The target was a GIY-YIG domain-containing protein from Halobacteria.

Target sequence: MEAHQLTRERVRHVVSEDQSGFYRLGYVLNGRFHTTYVGRSDTCLQRRLLVHVRESWQEAFVARPAENKAEAYRMECLFYHLEQPDLGNKIHPGKPDGVSAECPYCLQEAAIANSSTTTTTITNAD

Starting nanobody, numbered sequentially along the chain: QVQLVESGGGLVQPGGSLRLSCAASRSISDLFGMGWYRQAPGKERESVASHTRGGTTKYADSVKGRFTISRDNAKNTVYLQMNSLKPEDTAVYYCTTIRRGPEPDSWGQGTQVTVSS

Structure prediction before any mutation:
């Protein structure tokens, strides 16, 4: 995926109307894109990015259209967990209306934590 | 917590200039970045200019070539030089701190800029 300047012109050129998808915001330094925020749109990725053009400090974005909101959610979750140490996201991505699948990466983290807790509990069970 | 105090606003004629200042309560060299936002009556707040500690800057399209953000780390002060002012620049201007997310972290109380004949 290619990084673009976060401008009205570039967003309208690169991103189609009426399409769900996910995106990353950030900056370019020494030819590299650095992600600082991840997000999605369940309905119109272009409109979501145009709001960021007006309101957000980030200079660059990467966008990927998705077939549907469940795919957009899964990709947002993926990058949220992959980029976590360097992200400015305050909260985990919210599940879209009508999607029952949970974030698989949160489930993996919970399983690891429960494995540690289970081991400790067994050791301390009298 | 960073406290921010803006100054330098006022009434100016079209084509005029103003320099806004923003004093921070602690070292700005330790902050991820600083920015200026503005809000005109009946409009949503918008990003005007931003500057990160890595040297990245962004300007709103409506102010490019007319406004310049700068900082003086020794004085813990961020500036917005506004030239060739237009009536549509009339707004309350806010100094902000920014972090890795899209929303500003801390806000000043704002300073009024009015461009009118």
């Amino acid at each position: 995926m290619e990084a673009h300047q976060l401008t009205r012109e570039r967003v309208r050129h690169v991103v189609s109307e009426d399409q769900s998808g996910f995106y990353r915001l950030g900056y370019v330094l020494n030819g590299r894109f650095h992600t600082t925020y991840v997000g999605r749109s369940d309905t119109c990725l272009q409109r979501r990015l145009l709001v960021h053009v007006r309101e957000s400090w980030q200079e660059a974005f990467v966008a990927r259209p998705a077939e549907n909101k469940a795919e957009a959610y899964r990709m947002e979750c993926l990058f949220y967990h992959l980029e976590q140490p360097d992200l400015g996201n305050k909260i985990h991505p919210g599940k879209p209306d009508g999607v029952s699948a949970e974030c698989p990466y949160c489930l993996q983290e919970a399983a690891i934590a429960n494995s540690s807790t289970t081991t400790t509990t067994i050791t301390n069970a009298d | 917590q960073v406290q921010l105090v803006e100054s330098g606003g006022g009434l100016v004629q079209p084509g005029g200039s103003l320099r806004l200042s923003c004093a921070a309560s602690r070292s700005i060299s330790d902050l991820f970045g600083m920015g200026w936002y503005r809000q005109a009556p009946g409009k949503e707040r918008e990003s005007v200019a931003s500057h990160t500690r890595g040297g990245t800057t962004k300007y709103a399209d409506s102010v490019k070539g007319r406004f310049t953000i700068s900082r003086d780390n020794a004085k813990n002060t961020v500036y917005l030089q506004m030239n060739s002012l237009k009536p549509e620049d009339t707004a309350v201007y806010y100094c902000t701190t920014i972090r890795r997310g899209p929303e500003p972290d801390s806000w000043g109380q704002g300073t009024q800029v009015t461009v009118s004949s």

Everything said here about structures and binding outcomes comes from computational prediction rather than measurement.

## Mutant 1: T57S and R100M

The binder swaps T57S in CDR2 and R100M in CDR3 together ranked lower than the starting design, which remained the baseline. R100 had hydrogen-bonded to the backbone of target T35 and D86, and through its own backbone to target T36 and Q58. Methionine lay against T36 and D86 without these bonds, while S57 lost a faint contact with target E59. The missing bonds probably mattered most, although binder T56 gained one to E59.

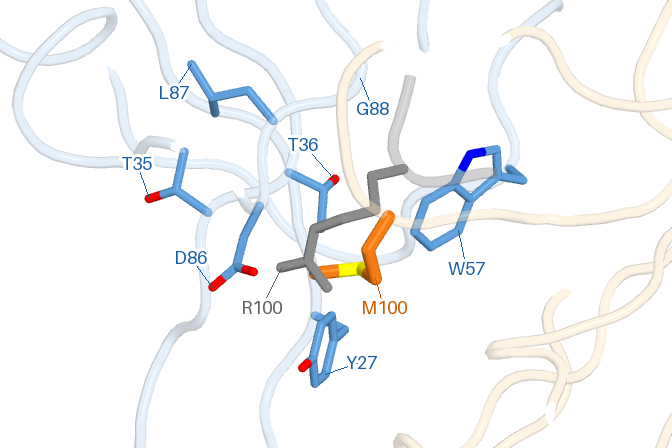
R100M near target T35, T36 and D86, with the old side chain gray, the new one orange and target residues blue. In every panel, a dashed line is a polar contact in that particular model; the discussion ignores those that don't recur across predictions.

## Mutant 2: T56S

T56S in CDR2 was predicted to be advantageous and became the baseline. Threonine had rested against target Y27 and E59; serine kept the Y27 contact and hydrogen-bonded to E59. Losing a methyl group may have made it easier to aim the hydroxyl at the carboxylate.

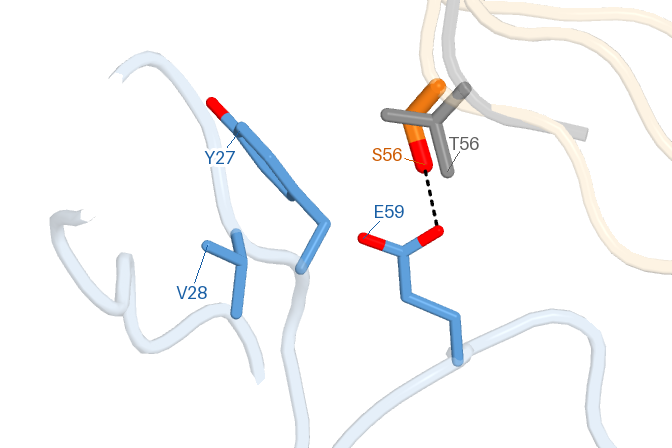
T56S beside target Y27, V28 and E59.

## Mutant 3: R100K and G101I

Pairing R100K with G101I in CDR3 was predicted to be severely damaging. In the baseline, R100 reached target T35, T36, Q58, D86 and L87, and the G101 backbone bonded to target W57. The mutant could not be placed reliably on the target, so its contacts offered no explanation.

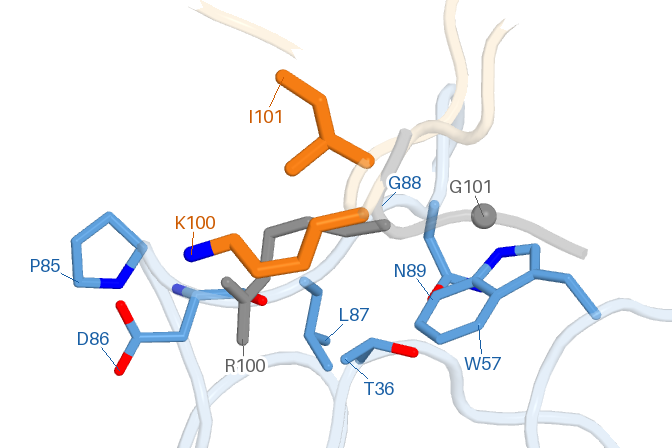
R100K and G101I overlaid on the baseline pose, near target T36, W57 and D86.

## Mutant 4: F32L and G101K

With F32L in CDR1 and G101K in CDR3, the design ranked far lower. Both original residues had contacted target W57, and no dependable binding pose emerged without them. Losing an aromatic ring or adding a long, charged side chain to the loop could each have been responsible.

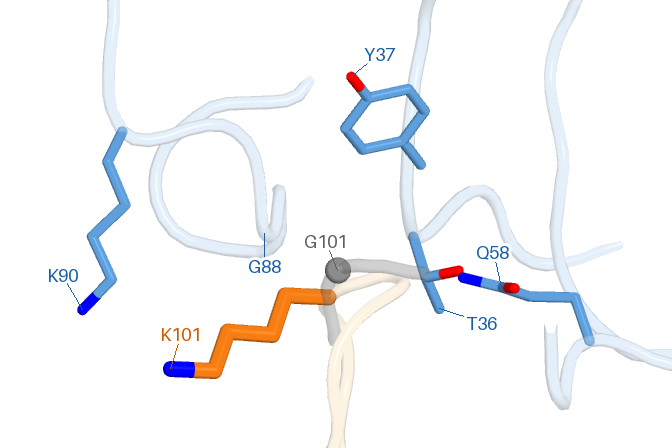
G101K among target T36, Y37, Q58 and K90.

## Mutant 5: S56K and K58S

The CDR2 swaps S56K and K58S ranked far below the baseline. Binder S56 had bonded to target E59, and K58 to the backbone of target V53, S56 and Q58. The new pose was uncertain, but a lysine two positions away apparently could not replace those bonds.

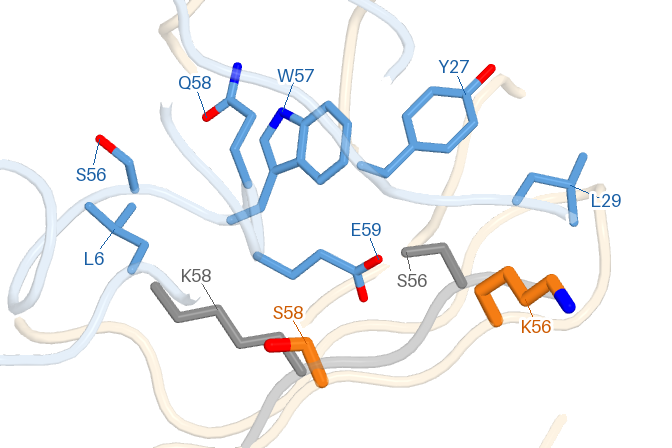
S56K and K58S overlaid on the baseline pose, near target Y27, Q58 and E59.

## Mutant 6: R100F

R100F alone was predicted to be severely damaging, and gave no trustworthy complex. A phenyl ring cannot donate the hydrogen bonds that arginine made to the backbone of target T35 and D86, suggesting that bulk was not enough at this site.

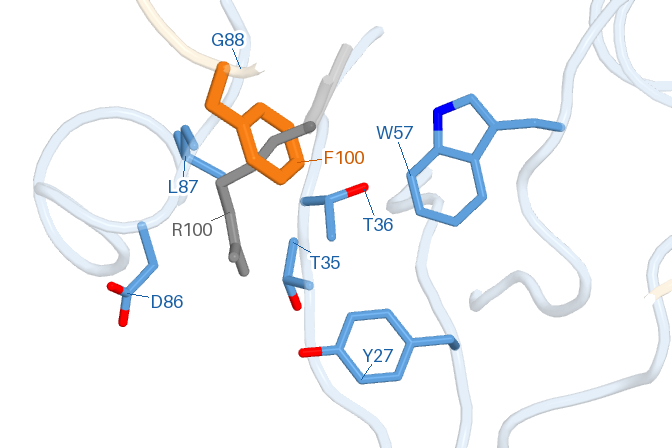
R100F overlaid on the baseline pose, near target T35, T36 and D86.

## Mutant 7: I98L and R99K

Together, I98L and R99K in CDR3 ranked higher, and both entered the baseline. Position 98 still lay against target W57, and position 99 still bonded to it through the binder's backbone. These unchanged contacts did not explain the gain, and neither swap could be credited alone.

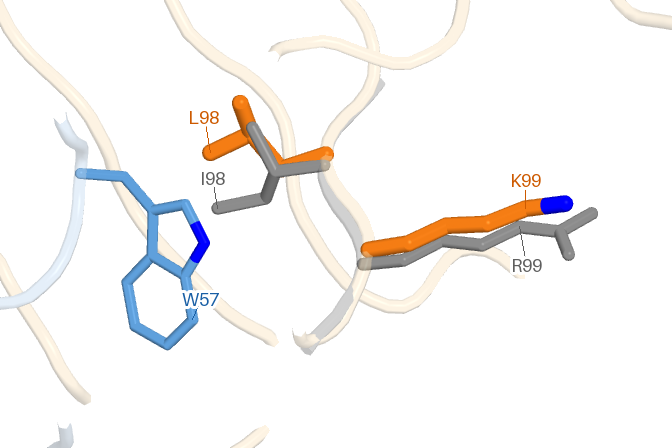
I98L and R99K beside target W57.

## Mutant 8: F32L and T57S

Combining F32L with T57S was predicted to be highly damaging. Leucine kept the contact with target W57 and added target Y27, while binder G101 gained a backbone bond to target Q58. However, position 57 lost its glancing contact with target E59, and framework E46 no longer touched target R54. A flat ring may suit W57 better, but the swaps were not separated.

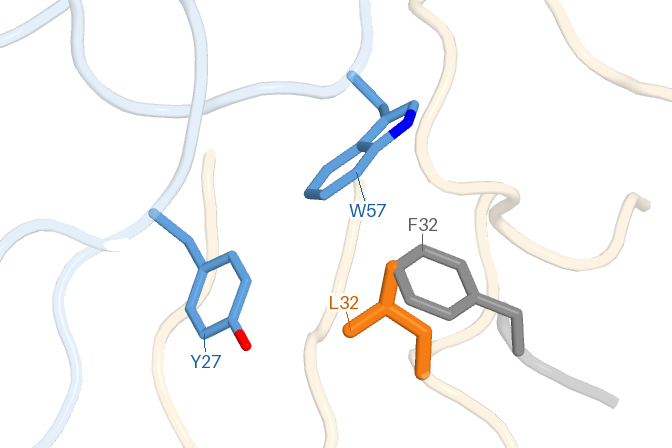
F32L beside target Y27 and W57.

## Mutant 9: G101I

On its own, G101I ranked far lower. Isoleucine met target Y37, but the backbone bond to target W57 disappeared, as did the contact between binder E46 and target R54. The bulky side chain may have pushed the loop out of position.

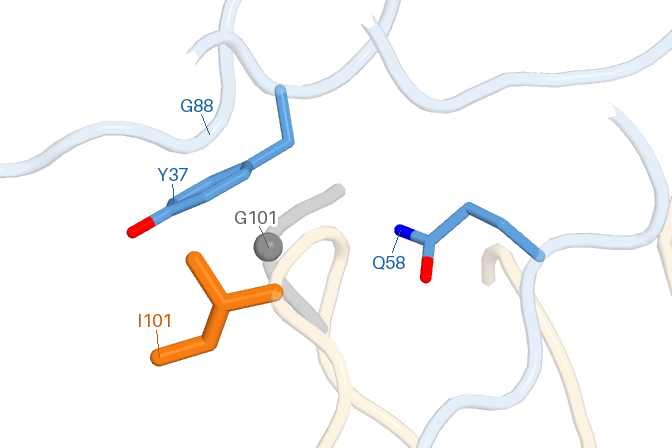
G101I near target Y37, Q58 and G88.

## Mutant 10: K58F

K58F in CDR2 was predicted to be severely damaging, leaving the binder's placement unresolved. Lysine had bonded to the backbone of target V53 and S56. Its amino group suits exposed carbonyl oxygens, which phenylalanine would probably leave without a partner.

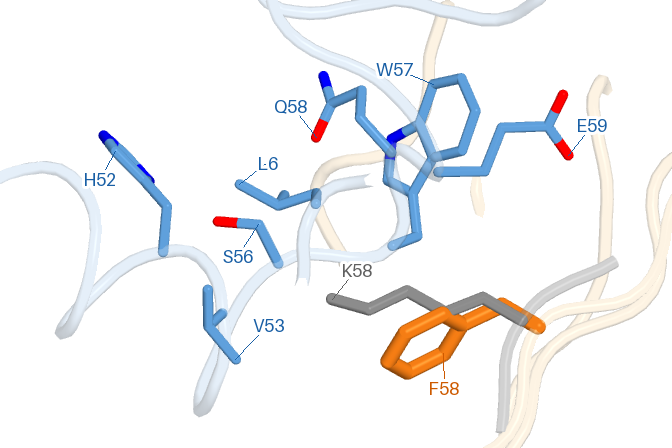
K58F overlaid on the baseline pose, near target V53, S56 and Q58.

## Mutant 11: S56I and K99R

S56I with the reversion K99R was predicted to be tolerated, ranking about level, and the baseline was kept. Isoleucine touched target Y27 and E59 without serine's hydrogen bond, so packing may have compensated. R99 preserved the bond to target W57, as expected for a contact made by the binder's backbone.

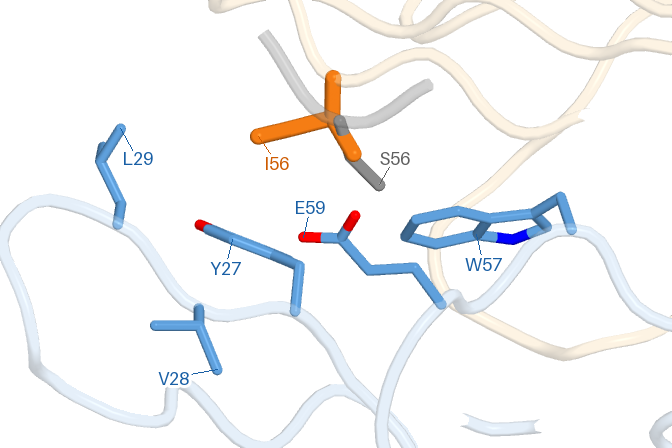
S56I near target Y27, L29 and E59.

## Mutant 12: F32L and R100M

The mutant carrying F32L and R100M ranked far lower. L32 again touched target Y27 as well as W57. M100 kept its backbone bonds to target T36 and Q58, but lost arginine's bond to the target D86 backbone. New bonds elsewhere did not rescue the design, and binder K99 now approached target K90, a possibly repulsive pairing.

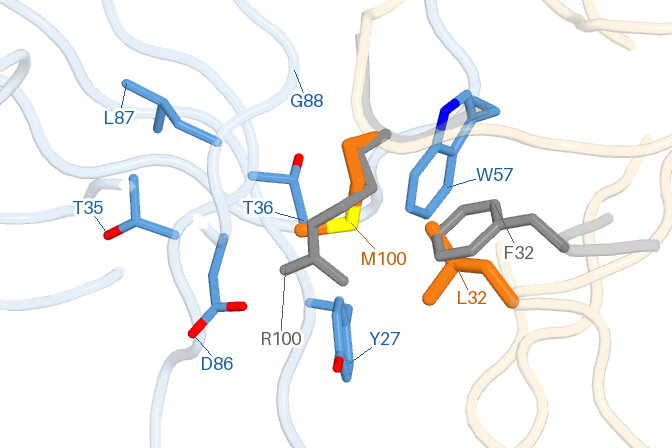
F32L and R100M with target Y27, T36, W57 and D86.

## Mutant 13: T52V and P102T

T52V in CDR2 and P102T in CDR3 were jointly predicted to be highly damaging. T52 had leaned on target W57, and P102 on target Y37 and H52. With no credible pose for the mutant, the loss could not be traced to either site.

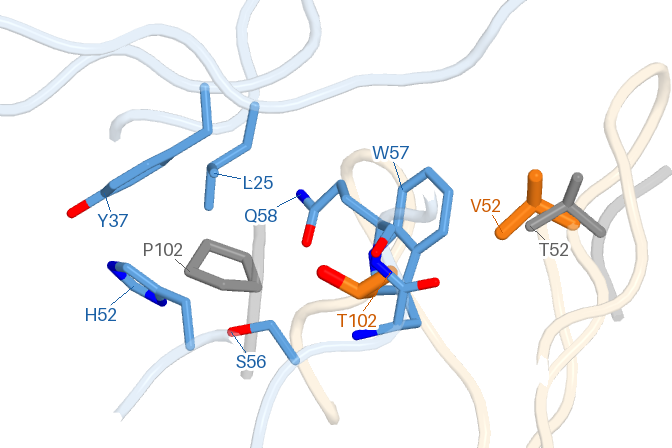
T52V and P102T overlaid on the baseline pose, near target Y37, H52 and W57.

## Mutant 14: P102R

The single swap P102R ranked far lower and yielded no reliable pose. Proline's compact ring had fitted against target Y37 and H52 and probably stiffened CDR3. Neither arginine nor threonine offers that constraint, which could also account for the preceding result.

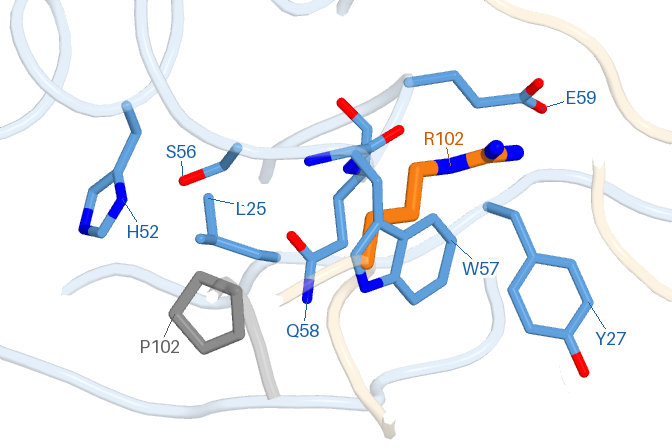
P102R overlaid on the baseline pose, near target H52, W57 and Q58.

## Mutant 15: G101T

G101T was predicted to be tolerated, with little change in rank, and was not carried forward. Threonine kept the backbone bond to target W57 and added a contact with target G88. Glycine was thus not essential; the contrast with isoleucine suggested that preserving the bond mattered more.

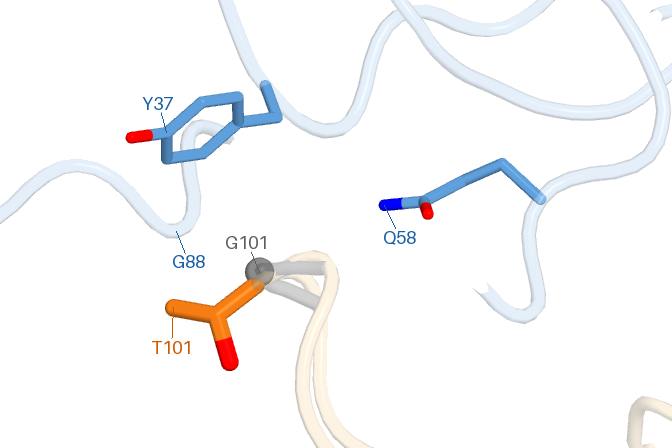
G101T near target Y37, Q58 and G88.

## Mutant 16: F32Y

F32Y in CDR1 ranked about level with the baseline, which stayed in place. Tyrosine lay against target W57 as phenylalanine had. This fitted a preference for an aromatic ring, although leucine had only been tried alongside other swaps.

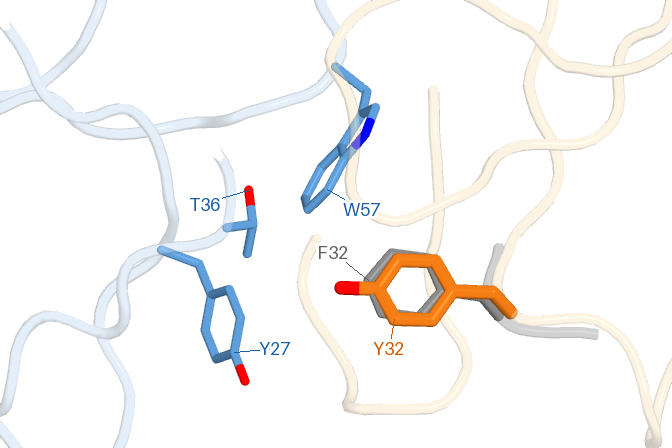
F32Y near target Y27, T36 and W57.

## Mutant 17: L98Q

In CDR3, L98Q was predicted to be severely damaging, and no convincing complex was found. Leucine had given target W57 a nonpolar neighbour. Glutamine's amide is costly to remove from water, which probably made it a poor substitute.

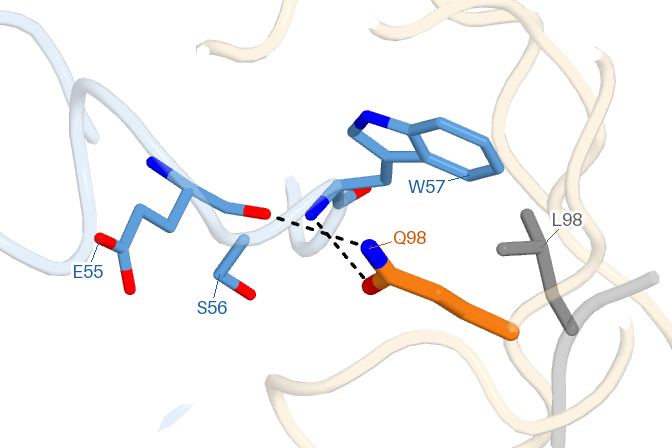
L98Q near target E55, S56 and W57.

## Mutant 18: T52I

T52I in CDR2 was predicted to be advantageous and joined the baseline. Threonine had contacted only target W57, whereas isoleucine also reached target Y27. The larger, wholly nonpolar side chain plausibly filled the space beside the two rings better.

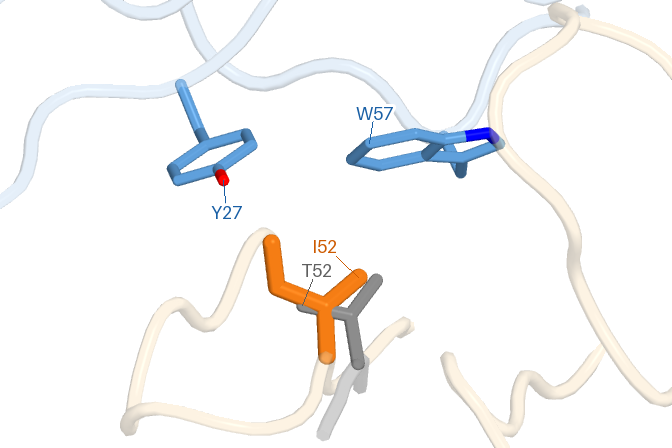
T52I beside target Y27 and W57.

## What the predictions favored

The best design carried T52I, T56S, I98L and R99K, and ranked far higher than the start, with a confidently predicted interface.

Final sequence: QVQLVESGGGLVQPGGSLRLSCAASRSISDLFGMGWYRQAPGKERESVASHIRGGSTKYADSVKGRFTISRDNAKNTVYLQMNSLKPEDTAVYYCTTLKRGPEPDSWGQGTQVTVSS

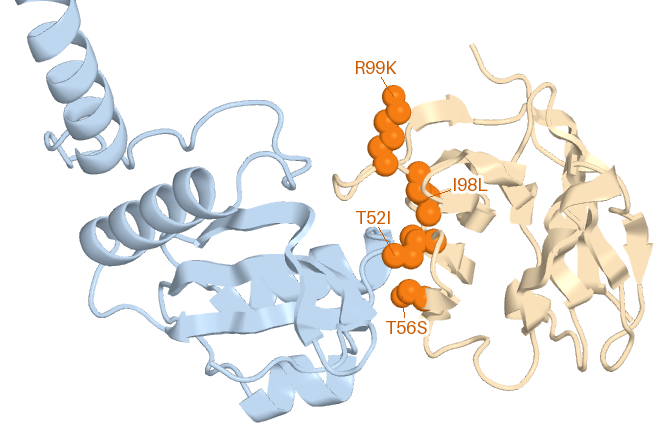
The final complex, with the target pale blue, the binder pale orange and side chains that differ from the start as orange spheres.

The predictions favored a largely nonpolar surround for target W57: phenylalanine or tyrosine at binder position 32, isoleucine at 52 and an aliphatic residue such as leucine at 98. Around it, they favored hydrogen-bond donors directed at the target's backbone, with K58 reaching target V53, S56 and Q58, and R100 reaching target T35 and D86. Binder P102 covered target Y37 and H52. Framework Y37 and S47 bonded to target E55 and R54, respectively, but were never varied.

Other binder positions allowed some latitude. Serine outranked threonine at 56, where isoleucine was tolerated alongside K99R. Positions 99 and 101 bonded to target W57 through their backbones, accepting lysine or arginine at the former and glycine or threonine at the latter.

The predictions argued against phenylalanine at 58 or 100, a polar amide at 98, a bulky residue at 101 and replacement of the proline at 102. Overall, they favored modest refinements near target Y27, W57 and E59 that left the bonds to the target's backbone intact.